The target is a DUF167 domain-containing protein from the Patescibacteria group.

Target sequence: MDVRVHVKAGARREIFRKVREDLFEISVREEAERNEANARVIELLAAYAGVPQKSVRIITGARSPKKRLRIVQ

Starting nanobody, numbered sequentially along its chain: EVQLVESGGGLVQAGESLRLSCAASGSISSNDGWGWYRQPPGKQREGVAAILSKDVLWYAESVKGRFAISKANAKNTVYLQMNSLRPEDTAVYYCKVVKGDDLYWGQGTQVTVSS

Here is the predicted structure of the unmutated complex.
């Protein structure tokens, strides 16, 4: 399943909002640098989907706030 | 390494409440995902509620406003408070932990809601 995620990095608190089945808005405390924000987004999505973290991969937008990820269930 | 034991299930009347507990053995960090899942009779297992992080909870639409998930870190235990129970909430309820690439499931606890 492919999903779109709008990410806010460096936020004061985490937010995870499912806008629709394939669109999420996620805020993370981690900064965008050094892929820290991306790793946290993967952790949150994996926890949400109930899958191992390795089953969640960024397909496009690794350096963009608008990302597409694949979740293998 | 991690074992999960659910408790608190039983038979109740519609409109009543139950609280499920899931106690974990082993080390669980604040970044590990906790979830409750249920399998209704003759149906596939479905997600009910999850703690995605300290500040982030998720609920299925069918249980929003009725169920509340919480965690007692000192006891390594997660709870599911189930209020205003309905017959369609009848299922085996499972606790799950996602720890990196590892998944851990409990054995399940039966919840039966009669009308």
């Amino acid at each position: 399943m492919d999903v779109r995620v709008h990410v806010k990095a460096g936020a004061r608190r985490e937010i995870f909002r499912k806008v629709r089945e394939d669109l999420f808005e996620i805020s993370v405390r981690e900064e965008a640098e050094r892929n820290e924000a991306n790793a946290r987004v993967i952790e949150l999505l994996a926890a949400y989907a109930g899958v191992p973290q390795k089953s969640v991969r960024i397909i496009t937008g690794a350096r963009s706030p608008k990302k597409r990820l694949r979740i293998v269930q | 390494e991690v074992q999960l034991v659910e408790s608190g299930g039983g038979l109740v009347q519609a409109g009543e409440s139950l609280r499920l507990s899931c106690a974990a053995s082993g080390s669980i960090s604040s970044n590990d995902g906790w979830g409750w899942y249920r399998q209704p009779p003759g149906k596939q297992r479905e997600g009910v509620a999850a703690i995605l992080s300290k500040d982030v909870l998720w609920y299925a639409e069918s249980v929003k406003g009725r169920f509340a998930i919480s965690k007692a870190n000192a006891k390594n235990t997660v709870y599911l408070q189930m209020n205003s129970l309905r017959p369609e909430d009848t299922a085996v309820y499972y606790c799950k932990v996602v720890k990196g690439d590892d998944l851990y499931w409990g054995q399940g606890t039966q919840v039966t809601v009669s009308s």

All structures and outcomes here are computed predictions, and none has been measured at the bench.

The first mutant pairs S53A with L103Y, and its predicted interface is less stable than that of the starting design. The binder's Ser53, in CDR2, hydrogen-bonds to the target's Glu14, while Leu103, in CDR3, rests on the target's Val51 and Pro52. Alanine has no hydroxyl to offer, and tyrosine may be too bulky for that small nonpolar patch. The mutant has no reliable modelled pose, so these explanations are inferences. The starting design remains the current lead.

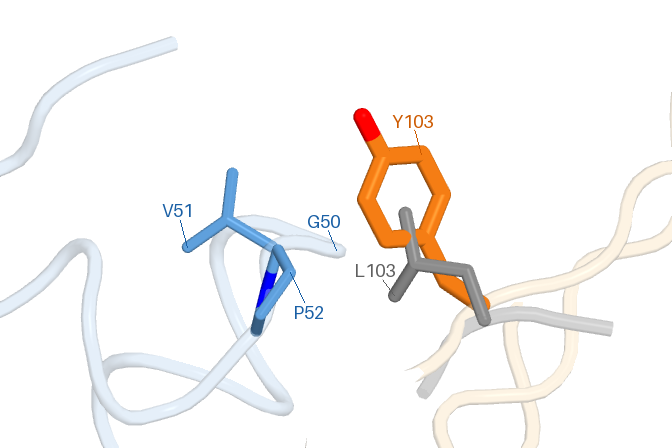
L103Y beside the target's Gly50, Val51 and Pro52, with the old side chain in gray, the new one in orange and target residues in blue. These views use one predicted model apiece and draw its polar contacts as dashes; the text follows the consensus of the predictions, so the two can differ.

With W58Y and K96E, predicted target engagement is reduced. In the current lead, Trp58 of CDR2 lies against the target's Tyr48, and Lys96 of CDR3 both touches the target's Gly50 and hydrogen-bonds to its backbone. Glutamate reverses the charge and cannot donate a hydrogen bond as lysine does, while tyrosine changes the ring's shape and polarity. Either could matter, and the mutant's placement is too uncertain to tell.

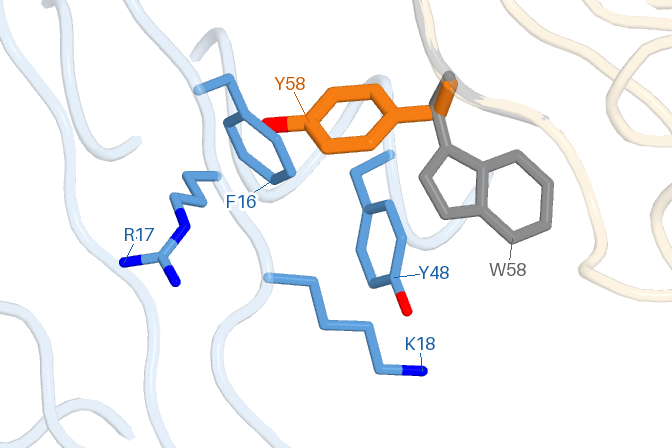
W58Y laid onto the earlier design's pose, near the target's Phe16, Arg17, Lys18 and Tyr48.

When L52M and V56K are made together in CDR2, predicted binding goes up. Leu52 touched the target's Phe16, Ala47 and Tyr48, whereas the longer, more flexible Met52 settles on the target's helical Leu44. Lys56 keeps the valine's contacts with Glu14 and Phe16, reaches Leu44, and adds a salt bridge to Glu14, although the binder's Ser53 loses its hydrogen bond there. The charge pairing and new nonpolar packing may both contribute. This mutant becomes the current lead.

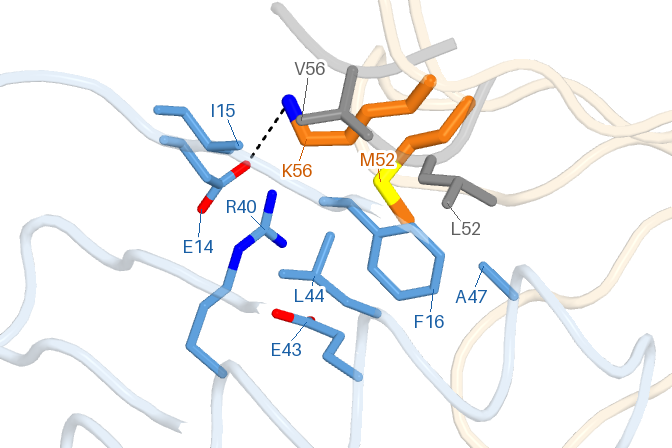
L52M and V56K among the target's Glu14, Phe16, Arg40, Glu43, Leu44 and Ala47.

After W58Y and L103Y, the interface is predicted to be far less stable. The binder's Trp58 now contacts the target's Phe16 as well as Tyr48, and Leu103 still sits on Val51 and Pro52. Both swaps bring a hydroxyl to largely nonpolar contacts, which may be costly if it finds no partner. No dependable pose emerges, and since neither swap has appeared alone, the blame cannot be divided.

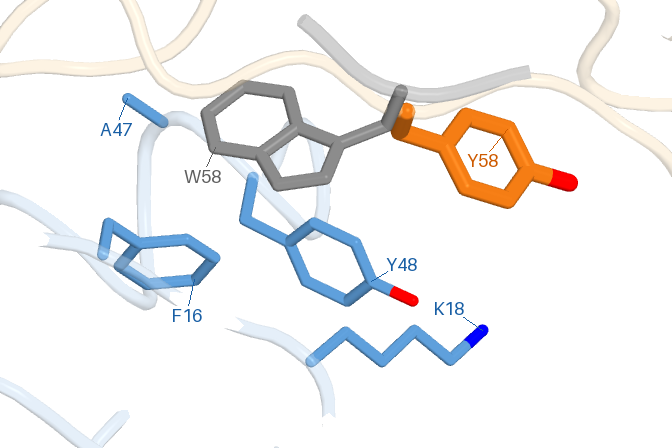
W58Y superimposed on the earlier design's pose, with the target's Phe16, Lys18, Ala47 and Tyr48.

The CDR3 swaps V98N and D101Y sharply reduce modelled engagement. The binder's Val98 fits against the target's Gly50, while Asp101 hydrogen-bonds to the backbone of the target's Gln53 and Lys54 and leans on Lys54. A compact carboxylate is well suited to accepting bonds from backbone amides, a job that a tyrosine ring could hardly do from the same spot. Asparagine also makes a nonpolar contact polar. The mutant cannot be placed with confidence.

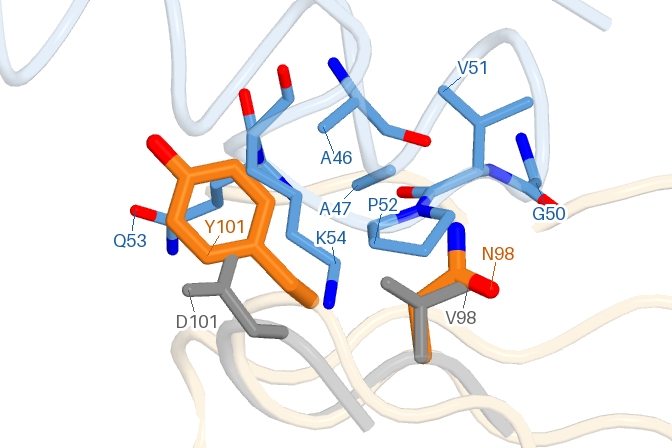
D101Y and V98N laid onto the earlier design's pose, along the target's Ala46, Ala47 and Gly50 through Lys54.

With K56P and W58F, predicted binding rises greatly. The binder's Lys56 gives up its salt bridge to Glu14 and its packing on Phe16 and Leu44, and Pro56 makes no lasting contact with the target. Phe58 keeps the tryptophan's contact with Tyr48 but not with Phe16. The gains appear elsewhere: Met52 now also touches the target's Glu43 and Ala47, and Asn31 of CDR1 meets Glu43. Perhaps proline stiffens CDR2, or the smaller ring lets the binder settle closer to the helix. A pair of swaps can evidently help through neighbouring residues, even at the cost of a salt bridge. Both are carried forward in the new current lead.

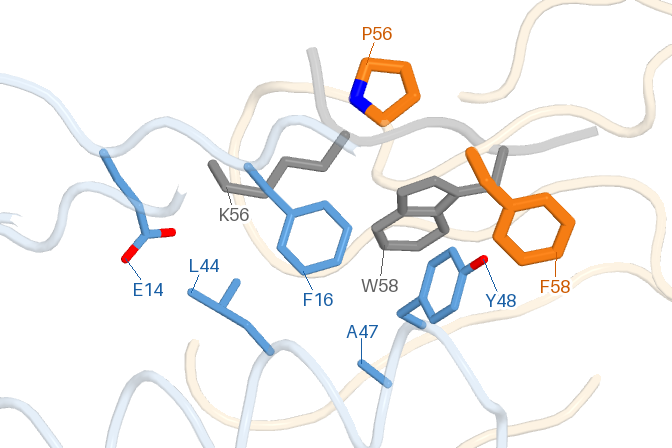
K56P and W58F facing the target's Glu14, Phe16, Leu44, Ala47 and Tyr48.

The modelled interface after L57M and G100S is much less stable. Leu57, in CDR2, nestles among the target's Phe16, Ala47 and Tyr48, and Gly100, in CDR3, forms a main-chain hydrogen bond with the backbone of the target's Gln53. Methionine may fill the leucine's space less snugly, and serine may restrict a backbone shape that glycine adopts easily. There is no trustworthy pose against which to check either idea.

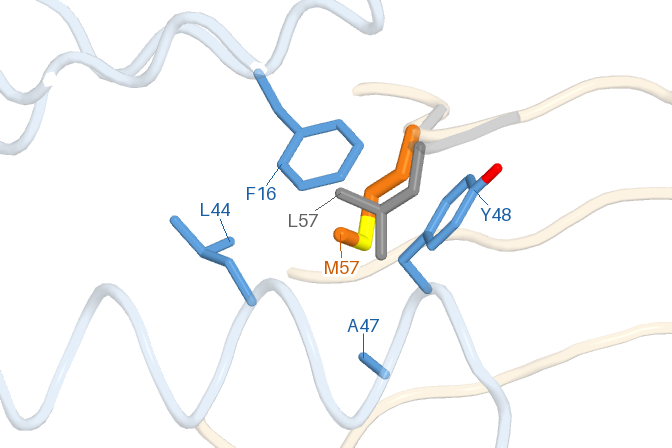
L57M next to the target's Phe16, Leu44, Ala47 and Tyr48.

For F58L with G100Q, computed engagement falls far below the current lead's. Leu58 still touches the target's Tyr48, and Gln100 keeps the backbone bond to Gln53 while adding another to Lys54. The binder's Asn31 gains a backbone hydrogen bond to Gln53 and Val98 reaches Val51, but Asp101 loses its bond to the Lys54 backbone. That loss, or the missing aromatic ring, may outweigh the gains, though the contacts do not clearly explain so large a drop.

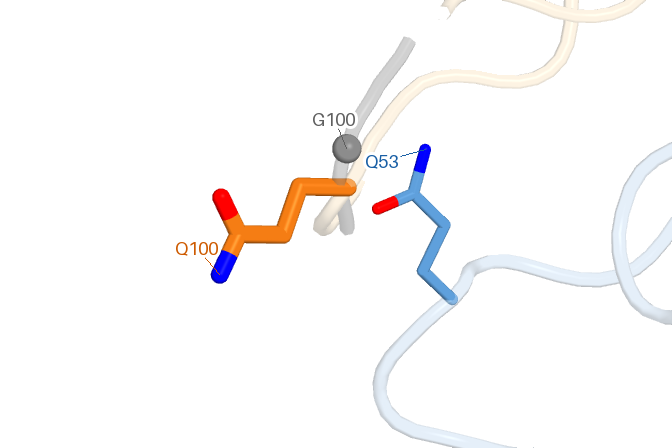
G100Q beside the target's Gln53.

Restoring two starting residues with M52L and F58W sends predicted binding steeply down. The binder's Met52 stretches across the target's Arg40, Glu43, Leu44 and Ala47, while the shorter Leu52 reaches only Leu44 and Ala47. Trp58 retains the packing on Tyr48 and adds a hydrogen bond to its backbone. However, Asn31 leaves Glu43, and Ser53 loses the bond to Glu14 that it has in the current lead. Pro56 is still present, so proline alone does not appear to account for the lead's advantage.

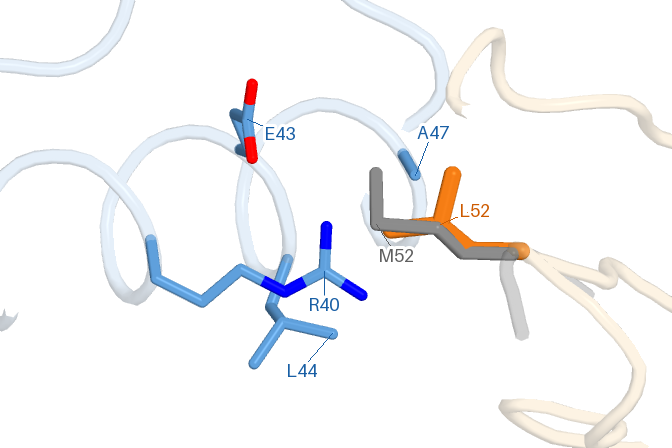
M52L against the target's Arg40, Glu43, Leu44 and Ala47.

After N31K and M52Y, the interface is expected to be far less stable. The binder's Asn31 rests on the target's Glu43, so a lysine there could in principle form a salt bridge. Tyrosine, though, puts a broad, rigid ring where Met52 follows the helix surface. With no convincing pose for the mutant, any benefit from the lysine remains unknown.

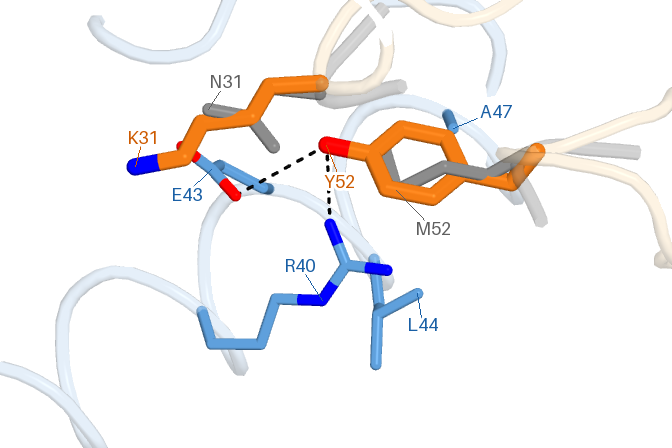
M52Y and N31K near the target's Arg40, Glu43, Leu44 and Ala47.

V98P and D101V together greatly reduce predicted engagement, and the pose becomes uncertain. Proline replaces the valine lying on the target's Gly50 and constrains the CDR3 backbone. Valine at binder position 101 has no side-chain oxygen to take over the aspartate's hydrogen bond to the target's Lys54. The loop plausibly loses its shape, its polar anchor, or both.

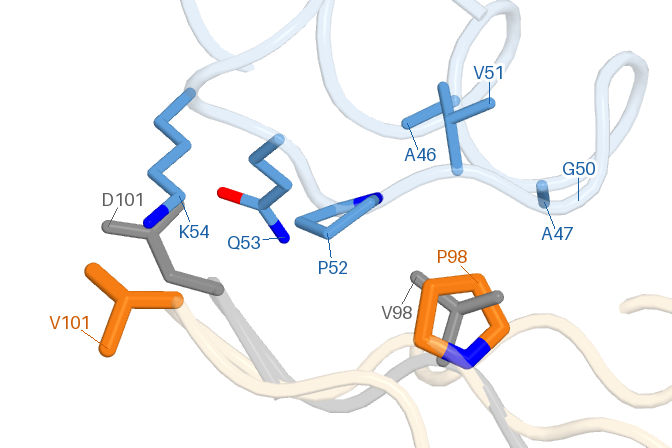
V98P and D101V alongside the target's Ala46, Ala47 and Gly50 through Lys54.

With L57Y and F58E, modelled binding goes down heavily. The binder's Leu57 and Phe58 together cover the nonpolar surface formed by the target's Phe16, Ala47 and Tyr48. Tyrosine may crowd the leucine's site, and glutamate offers a charge that is costly to bury in place of a ring. The mutant finds no well-defined position on the target.

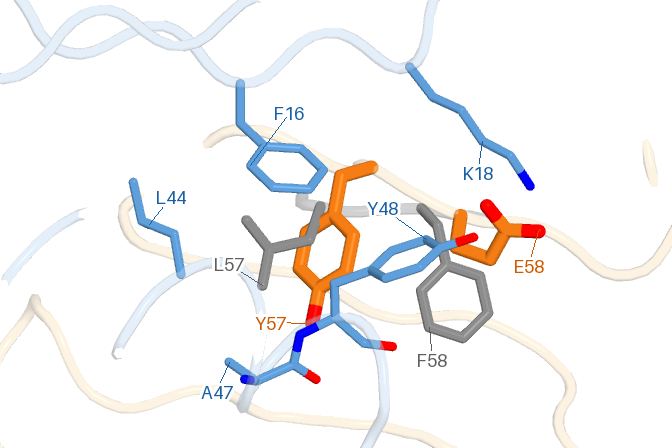
L57Y and F58E with the target's Phe16, Lys18, Leu44, Ala47 and Tyr48.

The predicted interface after D55W and D101M is much less stable, with no reliable pose. Asp55, in CDR2, only grazes the target's Glu14, so there is little contact to lose, although a large tryptophan could disturb the loop. Methionine cannot reproduce the hydrogen bond from Asp101 to the target's Lys54 backbone. Tyrosine, valine and methionine at this position have all appeared in losing mutants, which suggests that the aspartate matters, though each came with another swap.

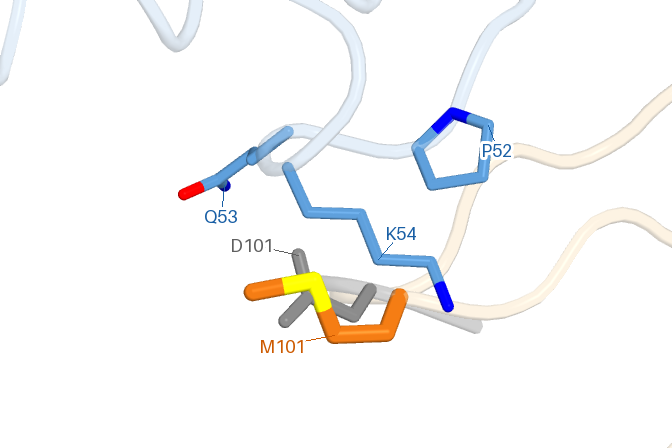
D101M beside the target's Pro52, Gln53 and Lys54.

M52F with F58I leaves computed engagement far below that of the current lead. Both binder positions stay hydrophobic, but their shapes change: a stiff ring replaces the methionine on the helix around the target's Leu44, and a branched chain replaces the ring on Tyr48. The mutant is not placed convincingly, which hints that hydrophobicity alone is insufficient here.

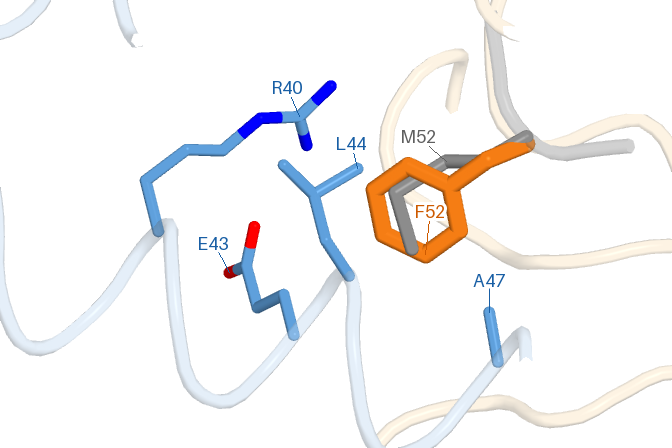
M52F facing the target's Arg40, Glu43, Leu44 and Ala47.

When L57I and V98T are combined, predicted binding drops sharply. Isoleucine moves the branch of Leu57 closer to the backbone, possibly spoiling its fit among the target's Phe16, Ala47 and Tyr48. Threonine resembles Val98 in shape but brings a hydroxyl to the contact with the target's Gly50. Lacking a dependable pose, we cannot say why such modest swaps cost so much.

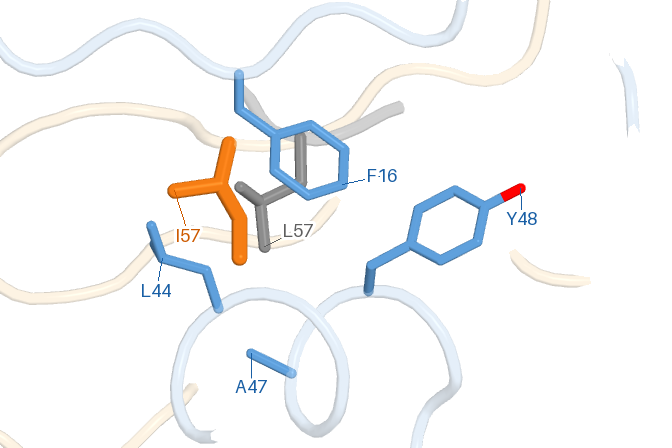
L57I among the target's Phe16, Leu44, Ala47 and Tyr48.

After L57K and F58L, the interface is predicted to be far less stable. Lysine brings a charge to the leucine's nonpolar site by the target's Phe16, Ala47 and Tyr48, and the binder again loses its ring against Tyr48. This mutant has no credible pose, whereas the earlier one carrying F58L kept a pose, so the lysine may be adding damage of its own.

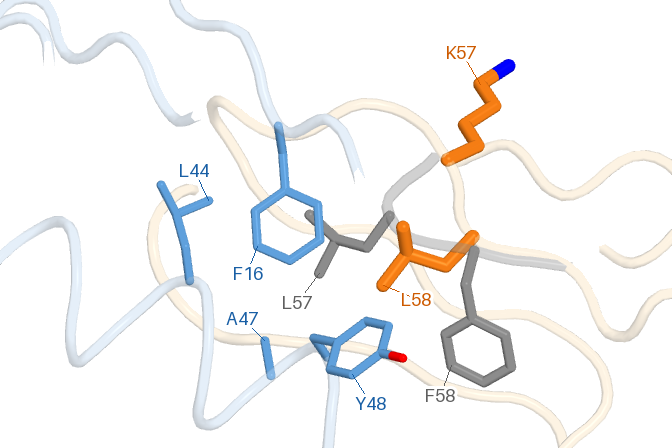
L57K and F58L laid onto the earlier design's pose, near the target's Phe16, Leu44, Ala47 and Tyr48.

The best design overall is the current lead, which differs from the start by L52M, V56P and W58F. Its interface is confidently modelled, and it is predicted to bind far better than the starting nanobody.

Final sequence: EVQLVESGGGLVQAGESLRLSCAASGSISSNDGWGWYRQPPGKQREGVAAIMSKDPLFYAESVKGRFAISKANAKNTVYLQMNSLRPEDTAVYYCKVVKGDDLYWGQGTQVTVSS

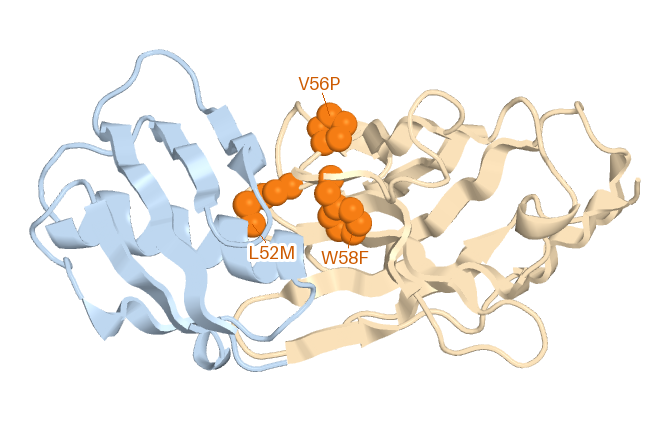
The whole final complex, with the target in pale blue, the binder in pale orange and the side chains that differ from the start as orange spheres.

Against this target, the predictions favor a CDR2 with closely fitting nonpolar side chains: a flexible Met52 along the target's Arg40, Glu43, Leu44 and Ala47, Leu57 among Phe16, Ala47 and Tyr48, and a plain aromatic Phe58 on Tyr48. The binder's Pro56 accompanies this arrangement without a steady contact of its own, while the small polar Ser53 and Asn31 meet the target's Glu14 and Glu43. In CDR3, they favor hydrogen bonds to the target's backbone, from Lys96 to Gly50, Gly100 to Gln53 and Asp101 to Lys54, supported by compact nonpolar Val98 on Gly50 and Leu103 on Val51 and Pro52.

They disfavor rings at binder position 52, charged or reshaped side chains at 57 and 58, and the loss of the carboxylate at 101, and they do not always reward an extra salt bridge or hydrogen bond. Because every mutant carries two swaps, these preferences are firmer for the combination than for any single position.